Nanobody substitutions against a ketosteroid isomerase-like protein

The target is a ketosteroid isomerase-like protein from Actinomycetes.

Target sequence: MSAEVLDLVTRWAAAEQANDAQALDALLADGFVGVGPLGFVLTREQWLVRFDNGLVNNAFVVEEPQVHEHGAAAVVVGVDAQQTTFGGRDNSGRFRLTLSAVRQETAWKIASIHLGPLQQLAG

Starting nanobody, numbered sequentially rather than by an antibody scheme: QLQLVESGGGLVQAGGSMRLSCAASGTISNYYIGWHRQAPGKQRELVARIVGGSTYYDDSVKGRFTISRDNTKNTVYLQMNSLKVEDTAVYYCAAYGLYSGQPGYWGQGTQVTVSS

Predicted starting complex, target first:
């Protein structure tokens, strides 16, 4: 149900905010693929090593998540709002999130994350 | 803490060539690398960047400068040919995260002076 997938997203956002690669490792499926805000494709290992390489999240929130379930798979569309530094320099932003999840035995795992540009109406 | 050290700068005559090196203290495949320069009285500007197999060059250096990398030596190079007096600047190596487009780590810079 959507509640389990929303819980997965909440746990993902918490792990990212804590800069906790071990917690992330537990949430990611084998063969995970991530696409960061610049469109660069990251392997599972590259995603997990980001914090050791100088990425620091000070805030990381998924806004307006919408869950689309397809049996043992789900797609989550939302907004990733993050306050982030890299090497101590500001790298904050708001991005379009698409997250794919798969149900494996008794748990949902994250199969992919894609962060892209967020189109916003002028205020 | 990634450390970047530039070398290879110096004095060169216009029309000449020079190769800059940027040695990294860690595995460079976990970053993408750019060369920036700052001419006297100007803002620091991106000159060239290498991301995976893709390269970017500022229009002022296209066809004259070539960025390359050697992952086994954790080194990025900037080959500068057909140098002009306008290329005179301090050249900086910068590392970007795979996740973000802003540089996080900078080298100390190396002076390139092109004389006519």
């Amino acid at each position: 149900m959507s509640a389990e997938v929303l819980d997965l997203v909440t746990r993902w956002a918490a792990a990212e905010q804590a800069n906790d690669a071990q917690a992330l490792d537990a949430l990611l499926a084998d063969g995970f693929v991530g696409v960061g805000p610049l469109g660069f494709v990251l392997t599972r290992e590259q995603w997990l090593v980001r914090f050791d390489n100088g990425l620091v999240n000070n805030a990381f929130v998924v806004e307006e998540p919408q869950v689309h379930e397809h049996g043992a798979a789900a797609v989550v569309v939302g907004v990733d709002a993050q306050q982030t530094t890299f090497g101590g320099r500001d790298n904050s932003g708001r991005f379009r999130l698409t997250l794919s999840a798969v149900r494996q035995e008794t748990a949902w795992k994250i199969a992919s994350i894609h962060l892209g540009p967020l189109q916003q109406l002028a205020g | 803490q990634l450390q970047l050290v530039e070398s290879g700068g110096g004095l060169v005559q216009a029309g000449g060539s020079m190769r800059l090196s940027c040695a990294a203290s860690g595995t460079i495949s976990n970053y993408y690398i750019g060369w920036h320069r700052q001419a006297p009285g100007k803002q620091r500007e991106l000159v060239a960047r290498i991301v995976g197999g893709s390269t970017y060059y500022d229009d002022s250096v296209k066809g004259r400068f070539t960025i390359s990398r050697d992952n086994t030596k954790n080194t990025v190079y900037l080959q500068m040919n057909s140098l002009k007096v306008e290329d005179t600047a301090v050249y900086y190596c910068a590392a970007y995260g795979l996740y973000s487009g802003q540089p996080g780590y900078w080298g100390q810079g190396t002076q390139v002076t092109v004389s006519s």

All structures and binding effects described here are computed predictions, and none has been measured.

1. Would Y32K leave the nanobody binding the target any differently from the starting design, the first incumbent? Yes, it is predicted to bind more weakly. Y32, in the binder's CDR1, only grazes target L38, and with lysine there the complex cannot be modelled with confidence. Since the neighboring target side chain is nonpolar, a charge is probably a poor match for this spot.

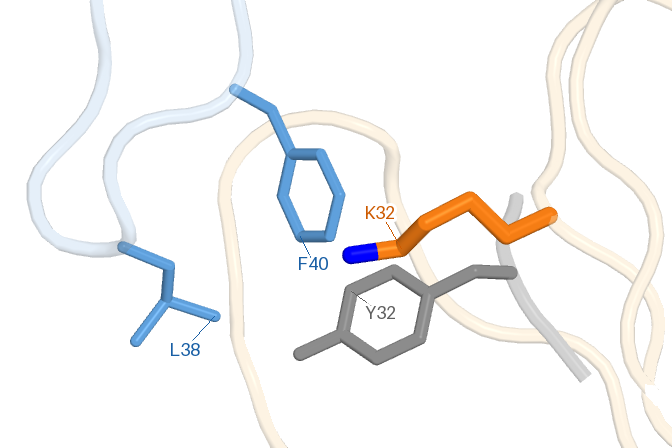
Y32K beside target L38 and F40, with the old side chain in gray, the new one in orange and target residues in blue. The close-ups each come from a single predicted structure, whose polar contacts are dashed; the text counts only contacts that most of the models share.

2. How should the L98D variant be ranked against the incumbent in predicted binding? Below it. L98 in CDR3 rests against target L42 and Q46, whereas the aspartate variant has no reliable bound arrangement. The likely cost is trading a hydrophobic contact for a carboxylate that is hard to remove from water.

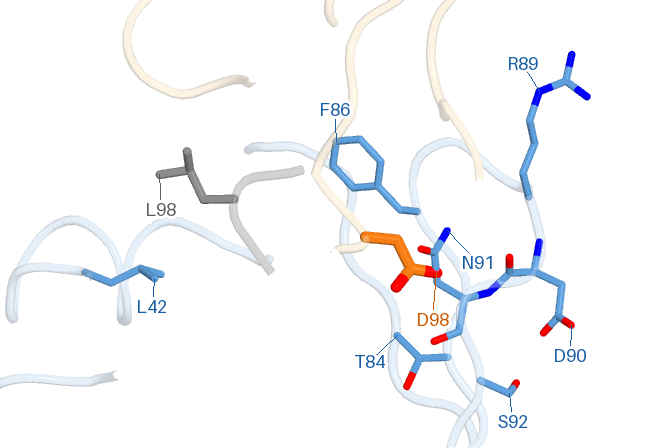
L98D laid onto the incumbent's pose, with target residues including L42, F86, R89 and N91.

3. Does the Y99R variant show enhanced predicted affinity over the incumbent? No, diminished. Y99 in CDR3 lies among target G36, P37, W47, R50, L55, Q82 and L115, and hydrogen bonds to Q82. No dependable complex emerges with arginine, whose positive charge may be unwelcome in a largely nonpolar pocket that already includes target R50.

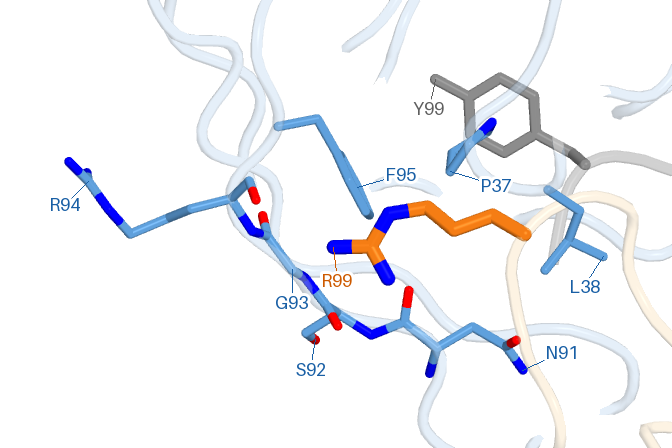
Y99R superimposed on the incumbent's pose, with target residues including P37, L38, N91 and F95.

4. Does Y99M compromise recognition of the target? No, predicted recognition is about the same, and the incumbent keeps its tyrosine. Methionine retains contact with target W47 and L115 but gives up the rest, including the hydrogen bond to Q82. This suggests that neither the aromatic ring nor that bond is essential.

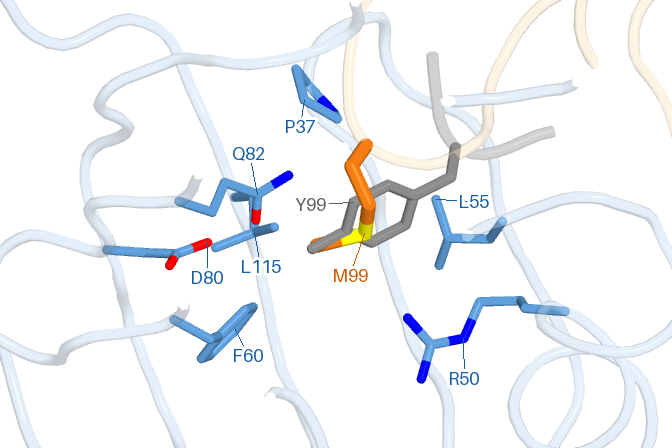
Y99M among target residues including P37, R50, L55, Q82 and L115.

5. Would S29T make the nanobody bind any differently from the incumbent? No, essentially no difference is predicted, so serine stays. Either residue at this CDR1 position only brushes target Q46, and the added methyl group apparently finds little to do.

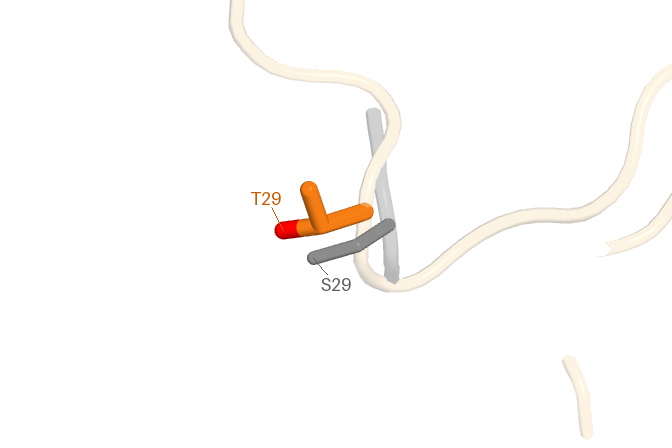
S29T, with no target residue near enough to be drawn.

6. Where should the G104R variant rank against the incumbent in modelled binding? Below it. G104 in CDR3 makes only glancing contact with target F86, G87 and R89, and the arginine variant cannot be placed confidently on the target. There may be little room for a large side chain, or the loop may need the backbone freedom of glycine.

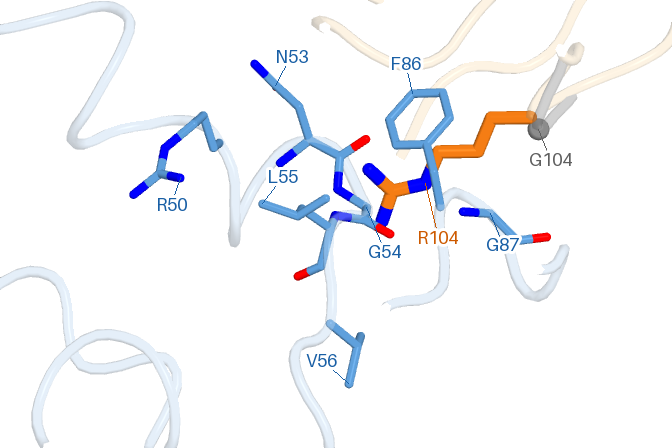
G104R laid onto the incumbent's pose, with target residues including R50, N53, F86 and G87.

7. Does the Y99H variant show enhanced affinity over the incumbent? No, its computed affinity is comparable, and the substitution is not kept. Histidine touches target R50 and L55, a different pair from the one methionine reaches, and also lacks the bond to Q82. Tyrosine's many contacts seem to bring little net benefit over these smaller sets.

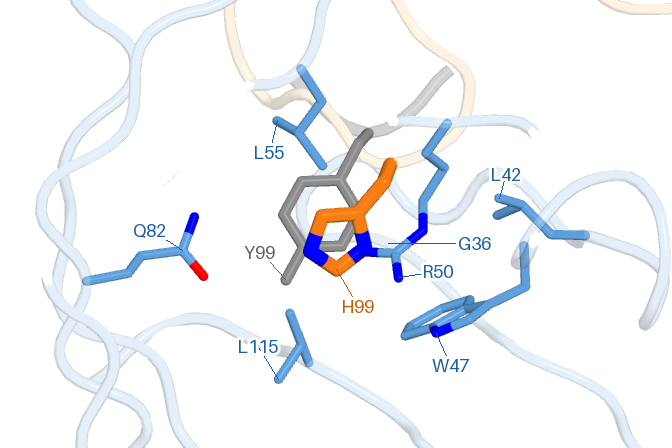
Y99H among target residues including W47, R50, L55 and Q82.

8. Does G104E compromise recognition of the target? Yes, recognition is predicted to suffer. Glycine's light contact with target F86, G87 and R89 again gives way to an uncertain complex. Glutamate could in principle pair with target R89, but both charges fare worse here, which points to size or backbone shape more than to the sign of the charge.

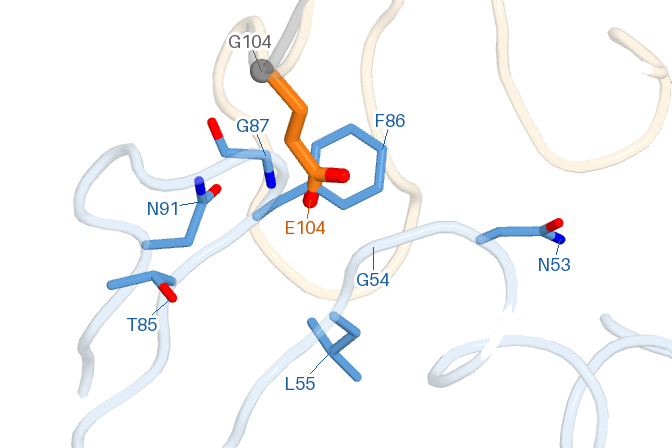
G104E superimposed on the incumbent's pose, with target residues including N53, F86, G87 and N91.

9. Would G101L leave the nanobody binding any differently from the incumbent? Yes, it is predicted to bind more strongly, and this variant becomes the incumbent. G101 in CDR3 scarcely reaches target L38 and N91. Leucine settles against target P37, L38 and F95, while its backbone hydrogen bonds to N91. The gain plausibly comes from covering a hydrophobic patch that glycine leaves open.

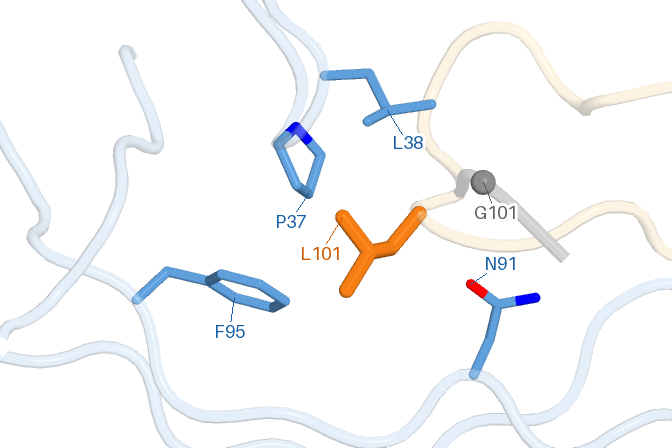
G101L with target P37, L38, N91 and F95.

10. How should the S100I variant be ranked against the incumbent, which now carries G101L? Far below it in predicted binding. S100 in CDR3 sits against target F86, and isoleucine leaves no trustworthy model of the complex. A bulky, branched side chain may crowd this part of the loop, even though added hydrophobic bulk helps one position along.

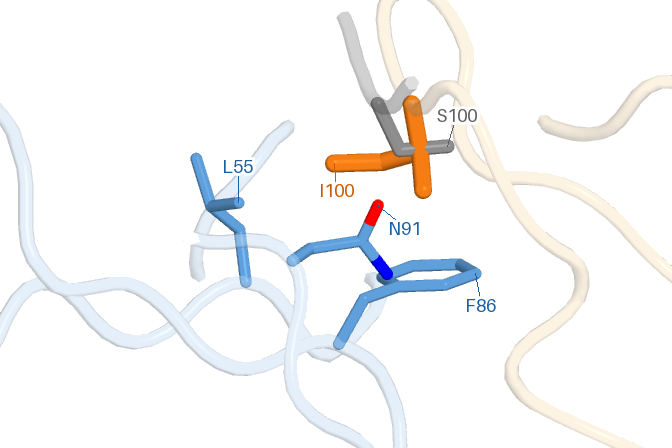
S100I with target L55, F86 and N91.

11. Does the P103D variant show enhanced affinity over the incumbent? No, its expected affinity is diminished. P103 in CDR3 has only marginal contact with target F86 and R89, yet the aspartate variant finds no well-defined binding position. With so little direct contact to lose, proline may matter mainly by holding the loop in shape.

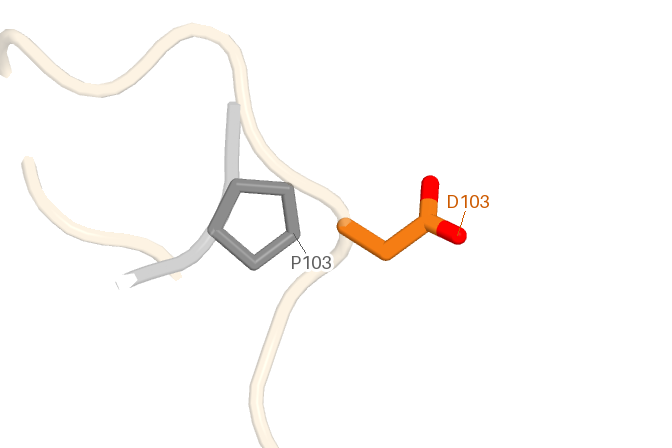
P103D, with no target residue close enough to appear.

12. Does Y99T compromise recognition of the target? No, predicted recognition improves greatly, and Y99T joins G101L in the incumbent. Threonine gives up tyrosine's contacts with target P37, L55, Q82 and L115, keeps W47 and R50, and hydrogen bonds to R50 instead of Q82. Elsewhere, binder R49 gains contact with target L38 and binder S100 with target N91, while binder Y31 loses its hydrogen bond to the backbone of target N53. Methionine and histidine, tried before G101L, are also smaller than tyrosine but bring no gain, so the benefit may lie in a short side chain that puts a hydroxyl beside target R50.

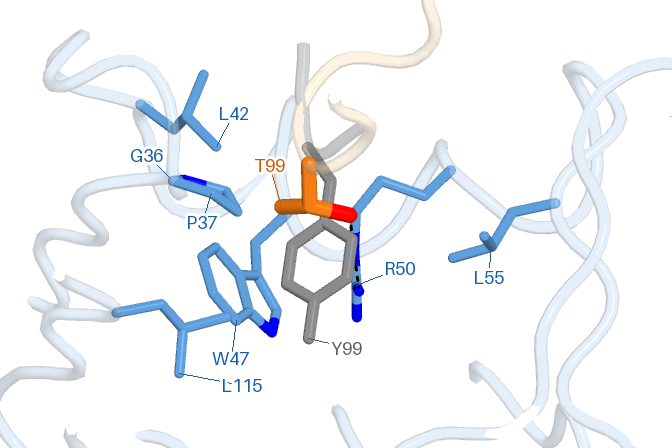
Y99T among target residues including P37, W47, R50 and L55.

13. Would G104L make the nanobody bind any differently from the incumbent? Yes, far more weakly, according to the prediction. Leucine does lie against target F86, which glycine only skims. Binder Y96 also gains contact with target L38, and binder T99 gains contact with target P37 and a backbone hydrogen bond to N91. However, T99 loses its bond to target R50, binder Y31 leaves target F86, and binder R49 leaves target L38. Bulk here appears to shift the rest of the interface, in keeping with the poor showing of arginine and glutamate.

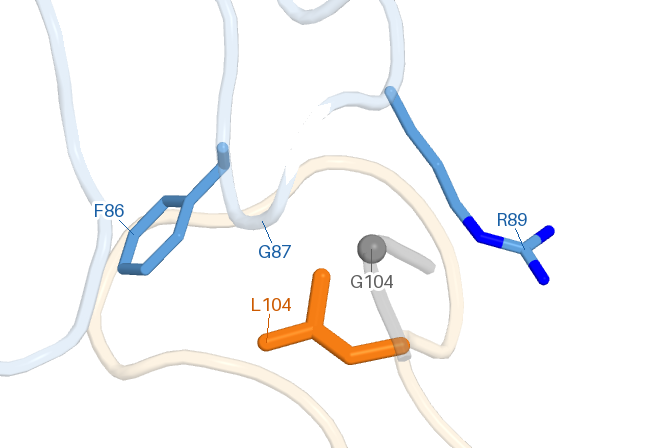
G104L with target F86, G87 and R89.

14. Where should the L98I variant rank against the incumbent in computed binding? Far below it. Isoleucine keeps leucine's contacts with target L42 and Q46 and adds F40 and R50, but binder R49 parts from target L38 and binder S100 from target N91. The altered shape may disturb how the binder sits, although the contacts do not readily explain so large a drop.

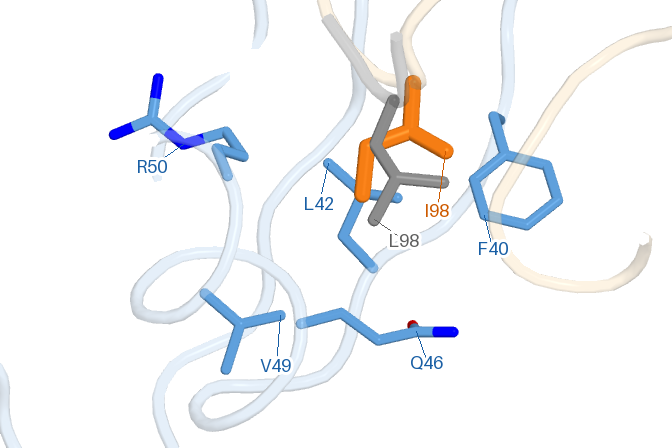
L98I with target F40, L42, Q46, V49 and R50.

15. Does the Y32I variant show enhanced affinity over the incumbent? Yes, predicted affinity is enhanced, and Y32I is carried forward. In the incumbent, Y32 touches target F40 and L42, whereas isoleucine touches only F40. Around it, binder R49 gains contact with target F40, binder Y96 with target L38 and binder L98 with target R50, though binder S100 loses target N91. A compact side chain that is nonpolar, unlike the earlier lysine, may let its neighbors close in on this hydrophobic surface.

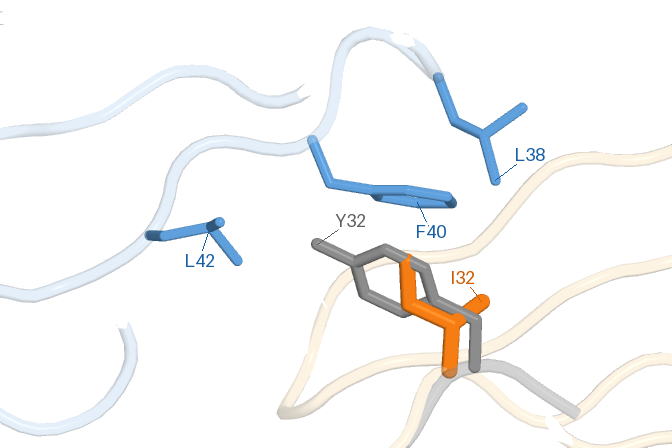
Y32I with target L38, F40 and L42.

16. Does L98V compromise recognition of the target? No, modelled recognition is essentially unaffected, and the incumbent keeps leucine. Valine meets the same target residues, L42, Q46 and R50. Binder N30 gains contact with target Q46, binder S100 regains target N91, and binder Y105 hydrogen bonds to the backbone of target N53, all without a clear net benefit. Valine branches at the same carbon as isoleucine, so branching alone cannot account for step 14, although only valine is tried alongside Y32I.

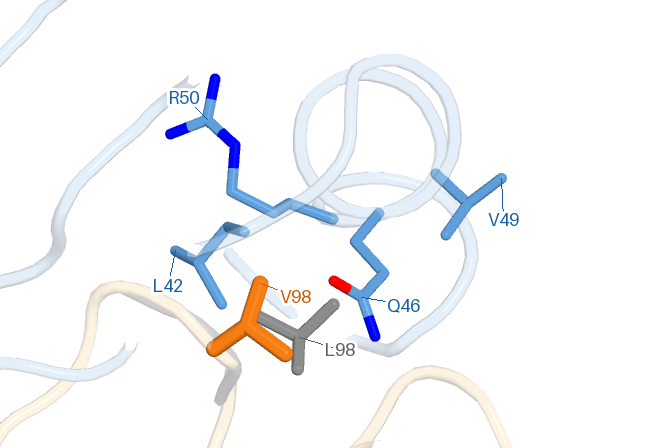
L98V with target L42, Q46, V49 and R50.

The best design of the series is Y32I+Y99T+G101L, which has a confidently modelled interface and is predicted to bind far better than the starting nanobody.

Its sequence: QLQLVESGGGLVQAGGSMRLSCAASGTISNYIIGWHRQAPGKQRELVARIVGGSTYYDDSVKGRFTISRDNTKNTVYLQMNSLKVEDTAVYYCAAYGLTSLQPGYWGQGTQVTVSS

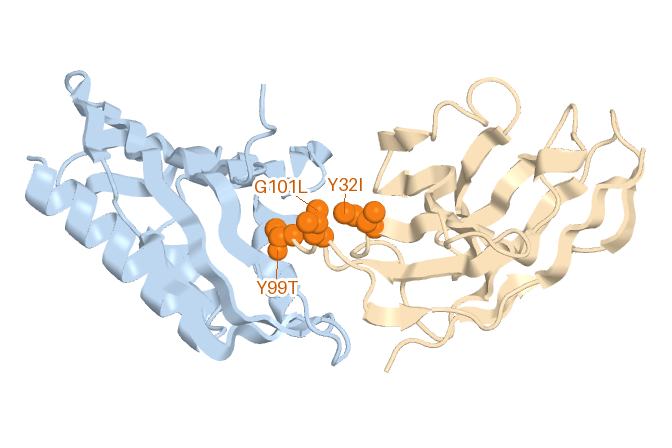
The whole final complex, with the target in pale blue, the binder in pale orange and the side chains of Y32I+Y99T+G101L as orange spheres.

The predictions favor a binder that covers the target's hydrophobic surface at P37, L38, F40, L42 and F95, largely with CDR3. Leucine at binder position 101 reaches target P37, L38 and F95. A compact nonpolar isoleucine at binder position 32 meets target F40, as do R49, V51 and S54 of CDR2. Binder position 98 suits leucine or valine against target L42, Q46 and R50. At binder position 99, threonine is the best residue tried, lying against target W47 and hydrogen bonding to R50.

They also favor keeping binder S100, P103 and G104, which probably preserve the fit of CDR3. In the final model, the backbone of that loop hydrogen bonds to target N91 through L101 and Q102, and to target R89 through G104, while binder Y31 and Y105 rest on target F86.

The substitutions predicted to weaken binding are the charged ones tried at binder positions 32, 98, 99, 103 and 104, along with isoleucine at 98 or 100 and leucine at 104. Extra contacts alone do not earn a better rank. In these models, the target favors uncharged side chains at those positions, each sized and shaped for its own site.